Designing a small helical binder for a MoaD/ThiS family protein

How does a helical protein grip a site where greasy side chains lie among polar ones? This site, on a MoaD/ThiS family protein from Pseudomonadota, mixes leucines with hydroxyl groups, charges and exposed backbone. A binder must cover the nonpolar surface without stranding polar groups that would otherwise bond to water. All structures here, and all effects on binding, are computed predictions rather than measurements.

Target sequence: MAAPPPRPSSAWVSAEHRALQVGIKVTGRLVDYFDGTEVILPTGASVAEALAAIGITADQVGLVAVNGESVARAQYGERLLGDGDSMTVLAPLTGG

Starting binder sequence: SSSLSVAERLENAAANLLETLDEIEEVSPDMRDDAERLRRLIERGASAKAILRAIKEARSKASEEIAENLGVFIEMFDKIARDLAAEEAD

The 90-residue binder lays helices 1 and 4 across target strand residues L63 and L90 and the loops carrying S70 and L93. Every substitution is in the binder, and each mutant is compared with its parent, the best design so far.

1. What happens with N12→Y in helix 1 and E68→H and N69→Y in helix 4? Predicted binding is sharply reduced. In the parent, N12 grazes target S70, E68 rests on target T27 and hydrogen-bonds to the G28 backbone, and N69 lies against target L90 and L93. The mutant cannot be placed reliably on the target. The new rings may crowd the interface, but none can be singled out.

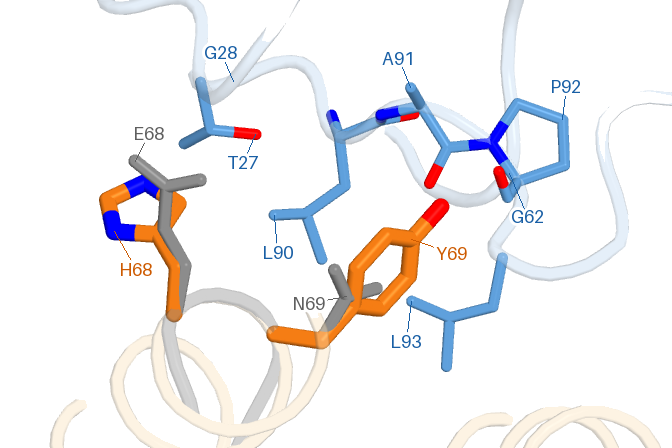
N69→Y and E68→H, overlaid on the parent's pose near target T27, G28, L90 and L93, with old side chains gray, new ones orange and target residues blue. Here and below, any dashes link polar atoms that lie close in one sampled model; a bond that most other predictions lack is treated as absent in the text.

2. What does E23→G do in helix 1? The mutant is predicted to bind worse. E23 lies against target L93 and T94 and hydrogen-bonds to the L93 backbone. Glycine, with no side chain, only brushes L93, and binder E26 loses target T94 too. The glutamate probably anchors this loop, though glycine may also loosen the helix.

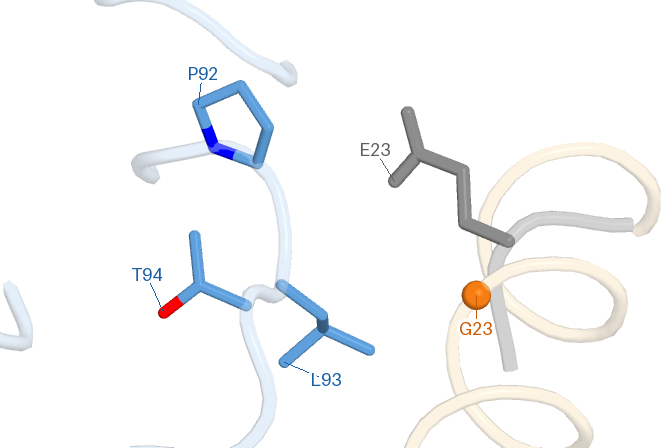
E23→G beside target P92, L93 and T94.

3. How do N16→Q, T20→K and V27→I, all in helix 1, fare together? Predicted binding is improved, and this mutant becomes the parent. Where T20 hardly reaches target L93, K20 packs against it, plausibly through its long hydrocarbon stem. Q16 keeps target L63 but drops the hydrogen bond to S70, I27 keeps target L93 but leaves T94, and binder I66 slips off L93. The credit belongs to the set.

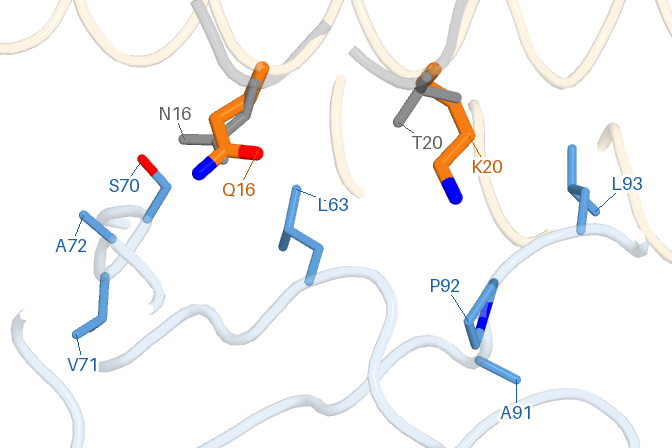
N16→Q and T20→K near target L63, S70 and L93.

4. What about N12→L, N69→Y and, in helix 2, R44→G? We expect a weaker binder. L12 finds no lasting contact, and position 44 has none before or after. Y69 keeps target L90 and L93 and adds G62, L63 and a hydrogen bond to the A91 backbone. Binder Q16 and K20 gain hydrogen bonds, but K20 and E23 both let go of target L93. The ring may displace helix 1, or glycine may destabilize helix 2.

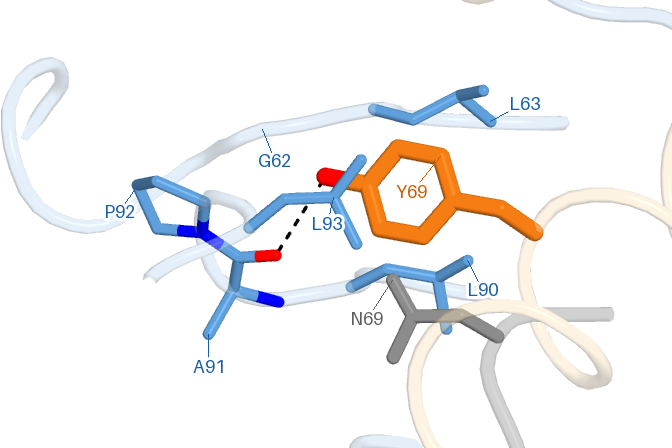
N69→Y among target G62, L63, L90, A91 and L93.

5. What follows from E65→S alone, in helix 4? Predicted binding is reduced. E65 packs against target L93, which the short serine scarcely reaches. Glutamate has nonpolar carbons beneath its charge, and losing that cover probably costs something. So might losing a negative charge near target R29, its salt-bridge partner in the starting design.

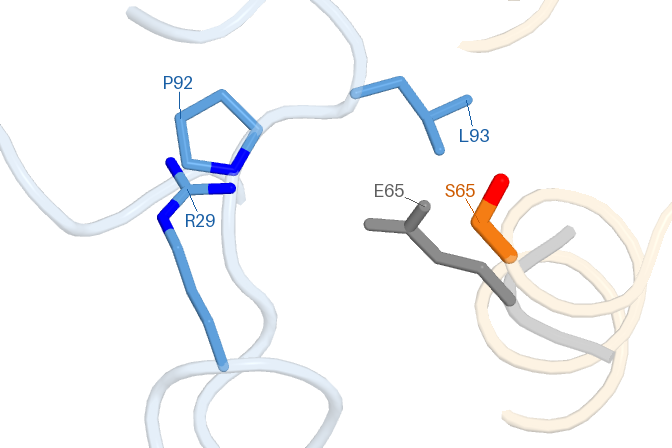
E65→S near target R29, P92 and L93.

6. And if E68→R reverses a charge in helix 4? The mutant is predicted to bind far worse. In this parent E68 only skims target T27 and G28, while R68 packs against T27, so the contacts do not explain the loss. A positive charge may be unwelcome so near target R29, but that is conjecture.

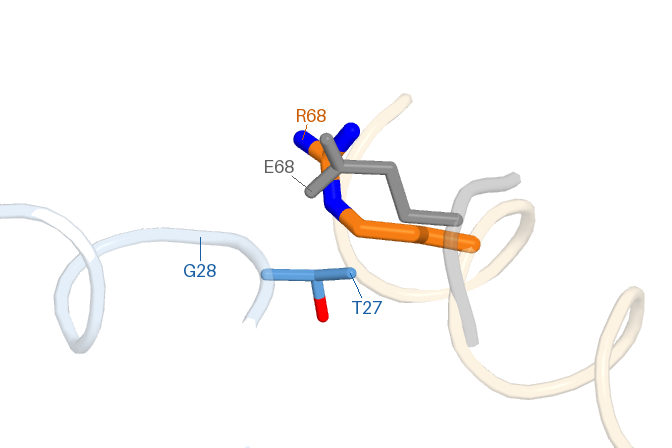
E68→R beside target T27 and G28.

7. How does helix 4 respond to I66→M, N69→R and M76→L? A much weaker binder is expected. The parent's I66 grazes target L93, N69 contacts target L90 and L93, and M76 lies on target L63 and S70. No dependable arrangement emerges for the mutant. A bulky charge beside leucines could be responsible, as could exchanging flexible methionine for branched leucine.

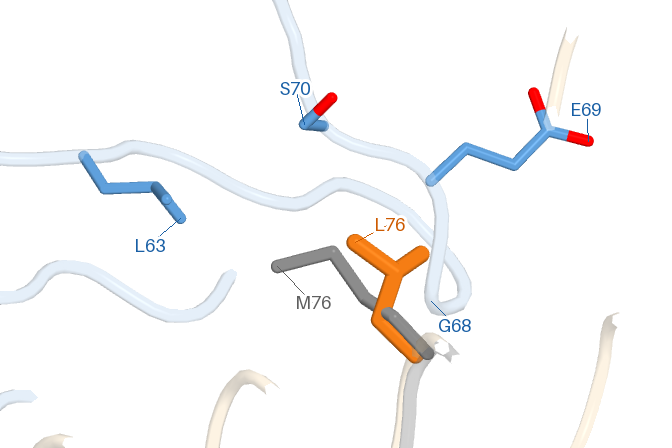
M76→L, overlaid on the parent's pose near target L63, G68 and S70.

8. What comes of Q16→W and I24→F in helix 1, with V72→W in helix 4? Predicted binding falls steeply. Originally Q16 rests on target L63, I24 brushes target L93 and V72 sits on target L90, but the mutant's position is uncertain. Aromatic rings can bury plenty of surface if they have room, and perhaps these do not.

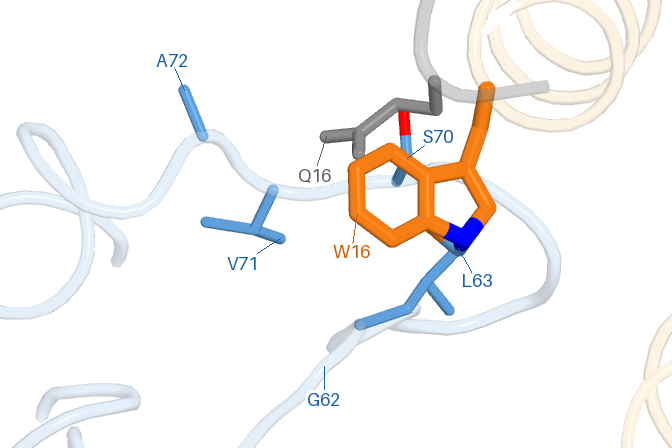
Q16→W near target L63, S70 and A72.

9. Where do E26→I, E65→R and N69→V take us? This mutant is predicted to bind much worse. Position 26 stays marginal, brushing target T94 instead of G95, and V69 retains target L90 and L93. R65 still packs on target L93 and hydrogen-bonds to its backbone, but brings a positive charge close to target R29. Binder K20 also leaves L93. Repulsion is a plausible cause, though it is not tested alone.

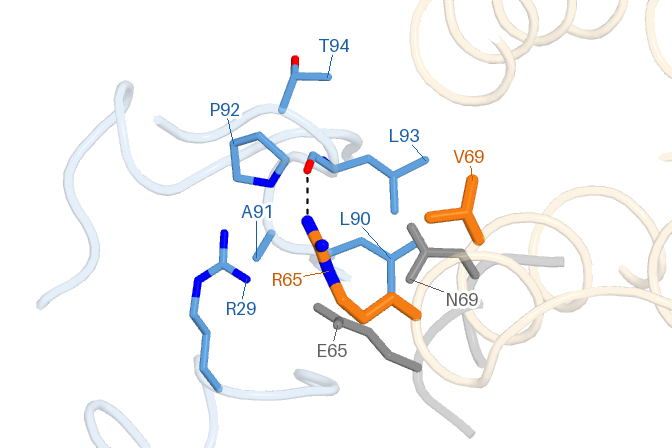
N69→V and E65→R near target R29, L90 and L93.

10. What of R9→Q and K20→E in helix 1, with S28→A in the following loop? The mutant is expected to be a stronger binder and becomes the parent. Q9 and E20 keep their predecessors' contacts with target E69 and L93, respectively, and position 28 stays off the target. The gains appear elsewhere: binder I66 returns to target L93, and binder N69 hydrogen-bonds to target T27 and the A91 backbone. Helix 4 may be better seated, though we cannot say which substitution does it.

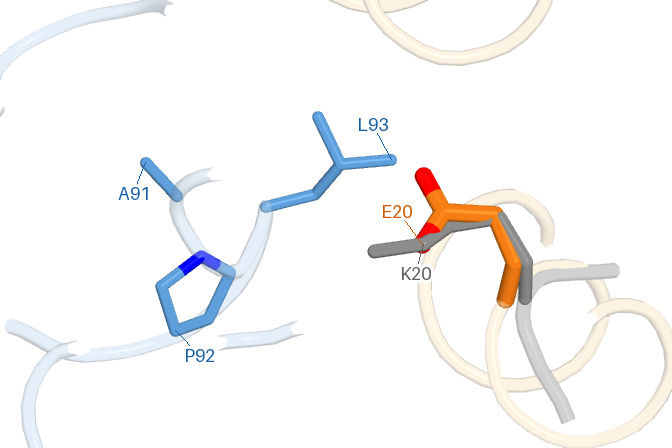
K20→E beside target A91, P92 and L93.

11. What do E65→M, M76→Q and K79→L do in helix 4? Predicted binding is greatly reduced. In the parent, E65 covers target L93, M76 spans target L63, A65, G68 and S70, and K79 leans on target N67 and G68. The mutant has no trustworthy placement. Polar glutamine may suit methionine's partly greasy patch poorly, but the other substitutions, each removing a charge, could matter as much.

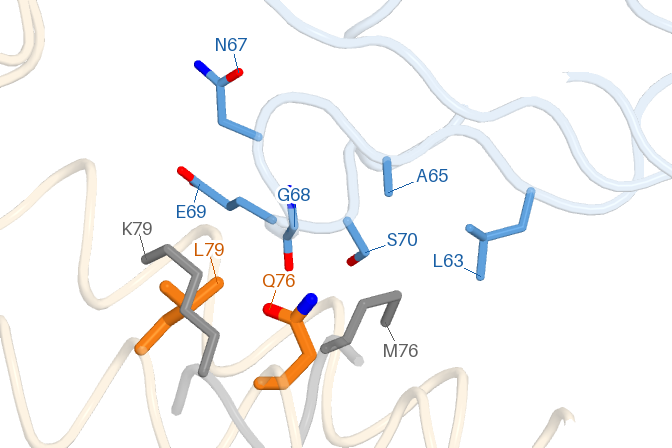
K79→L and M76→Q, overlaid on the parent's pose near target L63, A65, N67 and G68.

12. What does N12→L do by itself? The mutant is predicted to bind better and takes over as parent. Asparagine only grazes target S70, whereas leucine packs against S70 and A72, and binder Q16 gains a hydrogen bond to S70. A modest nonpolar side chain seems to fill this spot well. The same substitution makes no lasting contact in mutant 4, so context evidently matters.

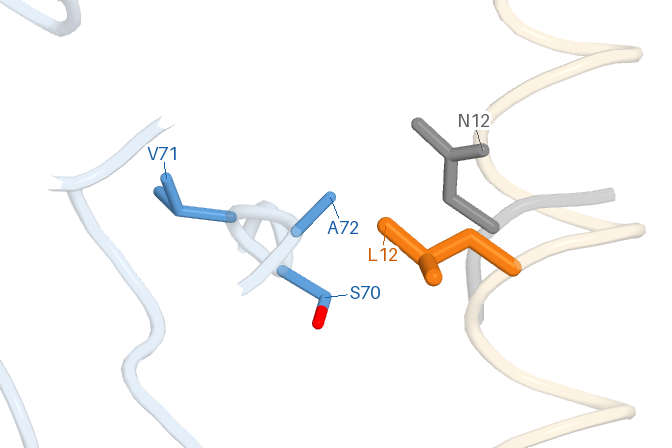
N12→L beside target S70, V71 and A72.

13. How about Q9→R, N69→Y and the loop substitution S63→R? We expect a far weaker binder. Position 9 keeps target E69, and position 63 stays clear of the target. Y69 packs on target L90, A91 and L93 but lacks asparagine's hydrogen bonds to T27 and A91. Binder E20 and E23 stop packing on target L93, echoing mutant 4 and suggesting that the ring competes with helix 1.

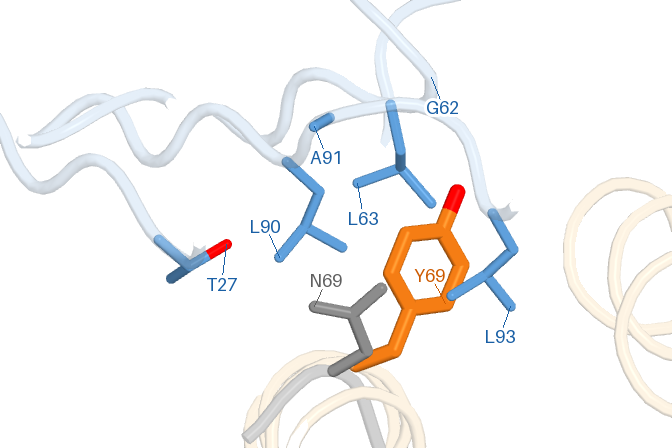
N69→Y near target T27, L90, A91 and L93.

14. And when N69→Y accompanies E20→K and E65→S? Predicted binding drops a long way. K20 trades target L93 for a hydrogen bond to the G62 backbone, and S65 hardly reaches L93. Y69 spreads onto target G62 and L63, keeping the A91 bond but losing the T27 bond. Binder V72 gains target L63, yet E26 loses target T94 and E68 loses target T27 and G28. The extra packing apparently cannot repay these losses.

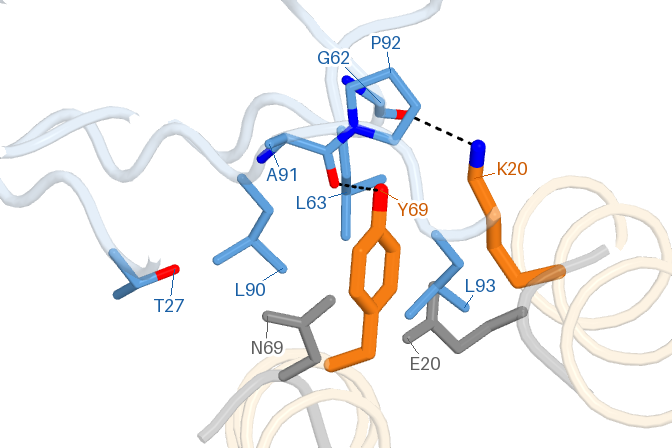
N69→Y and E20→K near target G62, L63, A91 and L93.

15. What results from I24→L, V72→I and E75→V? The mutant is predicted to bind far worse, and its position on the target is unresolved. In the parent, I24 brushes target L93, V72 sits on target T88 and L90, and E75 has no lasting contact. These contacts offer no clear explanation, though space at 72 may be tight, and valine favors a helix less than glutamate does.

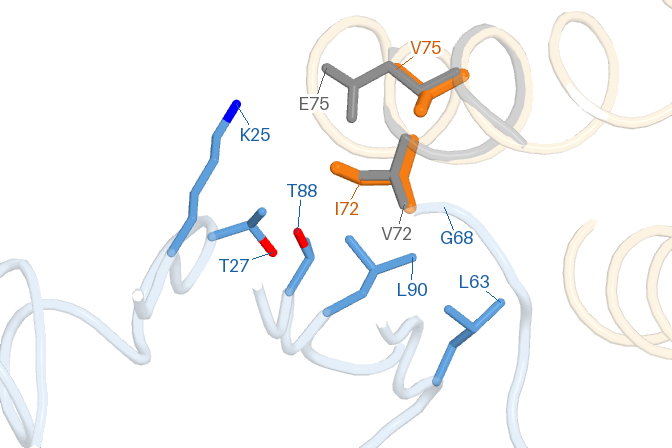
V72→I and E75→V, overlaid on the parent's pose near target T27, T88 and L90.

16. What is the effect of L12→Q, E23→L and E68→S? Predicted binding is reduced. Q12 replaces packing on target S70 and A72 with hydrogen bonds to S70. L23 keeps target L93 but loses the backbone bond and T94, while S68 only grazes target T27 and loses the G28 bond. Binder E26 leaves target T94, and new contacts from binder I27 to target G95 and binder E65 to the target T94 backbone seem not to compensate.

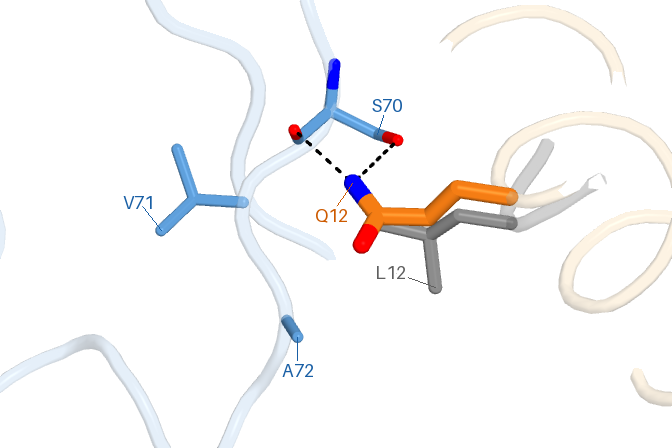
L12→Q beside target S70, V71 and A72.

17. How does the binder fare with E23→V, E68→D and, near its N-terminus, S2→V? It is expected to be much weaker. Position 2 merely brushes target R79 either way. V23 keeps only target L93, without the hydrogen bond, and D68 loses target T27 and G28 despite retaining the charge, which suggests that reach matters. Again binder I27 gains target G95 and E65 bonds to target T94, while E26 loses T94.

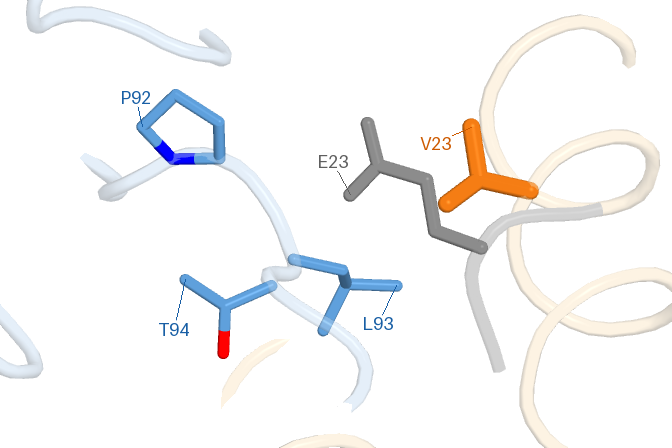
E23→V beside target P92, L93 and T94.

The best design overall is mutant 12, which differs from the start by R9→Q, N12→L, N16→Q, T20→E, V27→I and S28→A. Its interface is modelled with confidence, and it is predicted to bind far better than the starting design.

Final binder sequence: SSSLSVAEQLELAAAQLLEELDEIEEIAPDMRDDAERLRRLIERGASAKAILRAIKEARSKASEEIAENLGVFIEMFDKIARDLAAEEAD

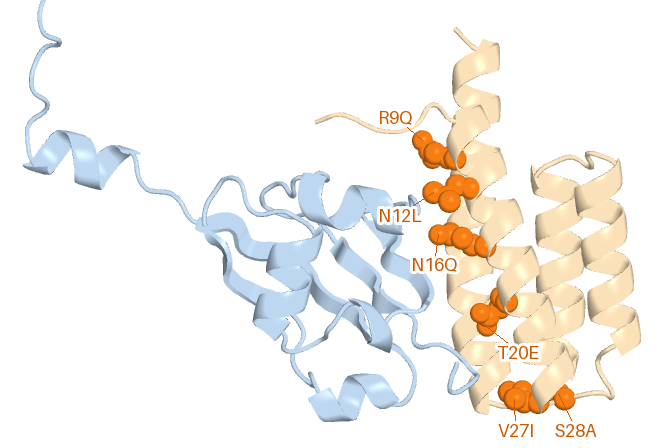
The final complex, with the target pale blue, the binder pale orange and side chains that differ from the start shown as orange spheres.

So what does this target want? The predictions favor surrounding target L93 with the stems of binder E20, E23 and E65, alongside I27 and I66. They favor nonpolar cover of target L63 and L90 from binder V72, F73 and M76, and a leucine at binder position 12 against target S70 and A72. They also favor polar groups with the reach to hydrogen-bond: binder Q16 to target S70, E23 to the L93 backbone, E68 to the G28 backbone, and the compact N69 to T27 and the A91 backbone.

Single substitutions give the clearest guidance: leucine at 12 is favored, while glycine at 23, serine at 65 and arginine at 68 are not. Combined substitutions suggest, less firmly, avoiding a positive charge near target R29, replacements for N69, and large rings at 16 or 72. In these models, a side chain that touches more of the target can still belong to a poorer design when its neighbors lose their hold.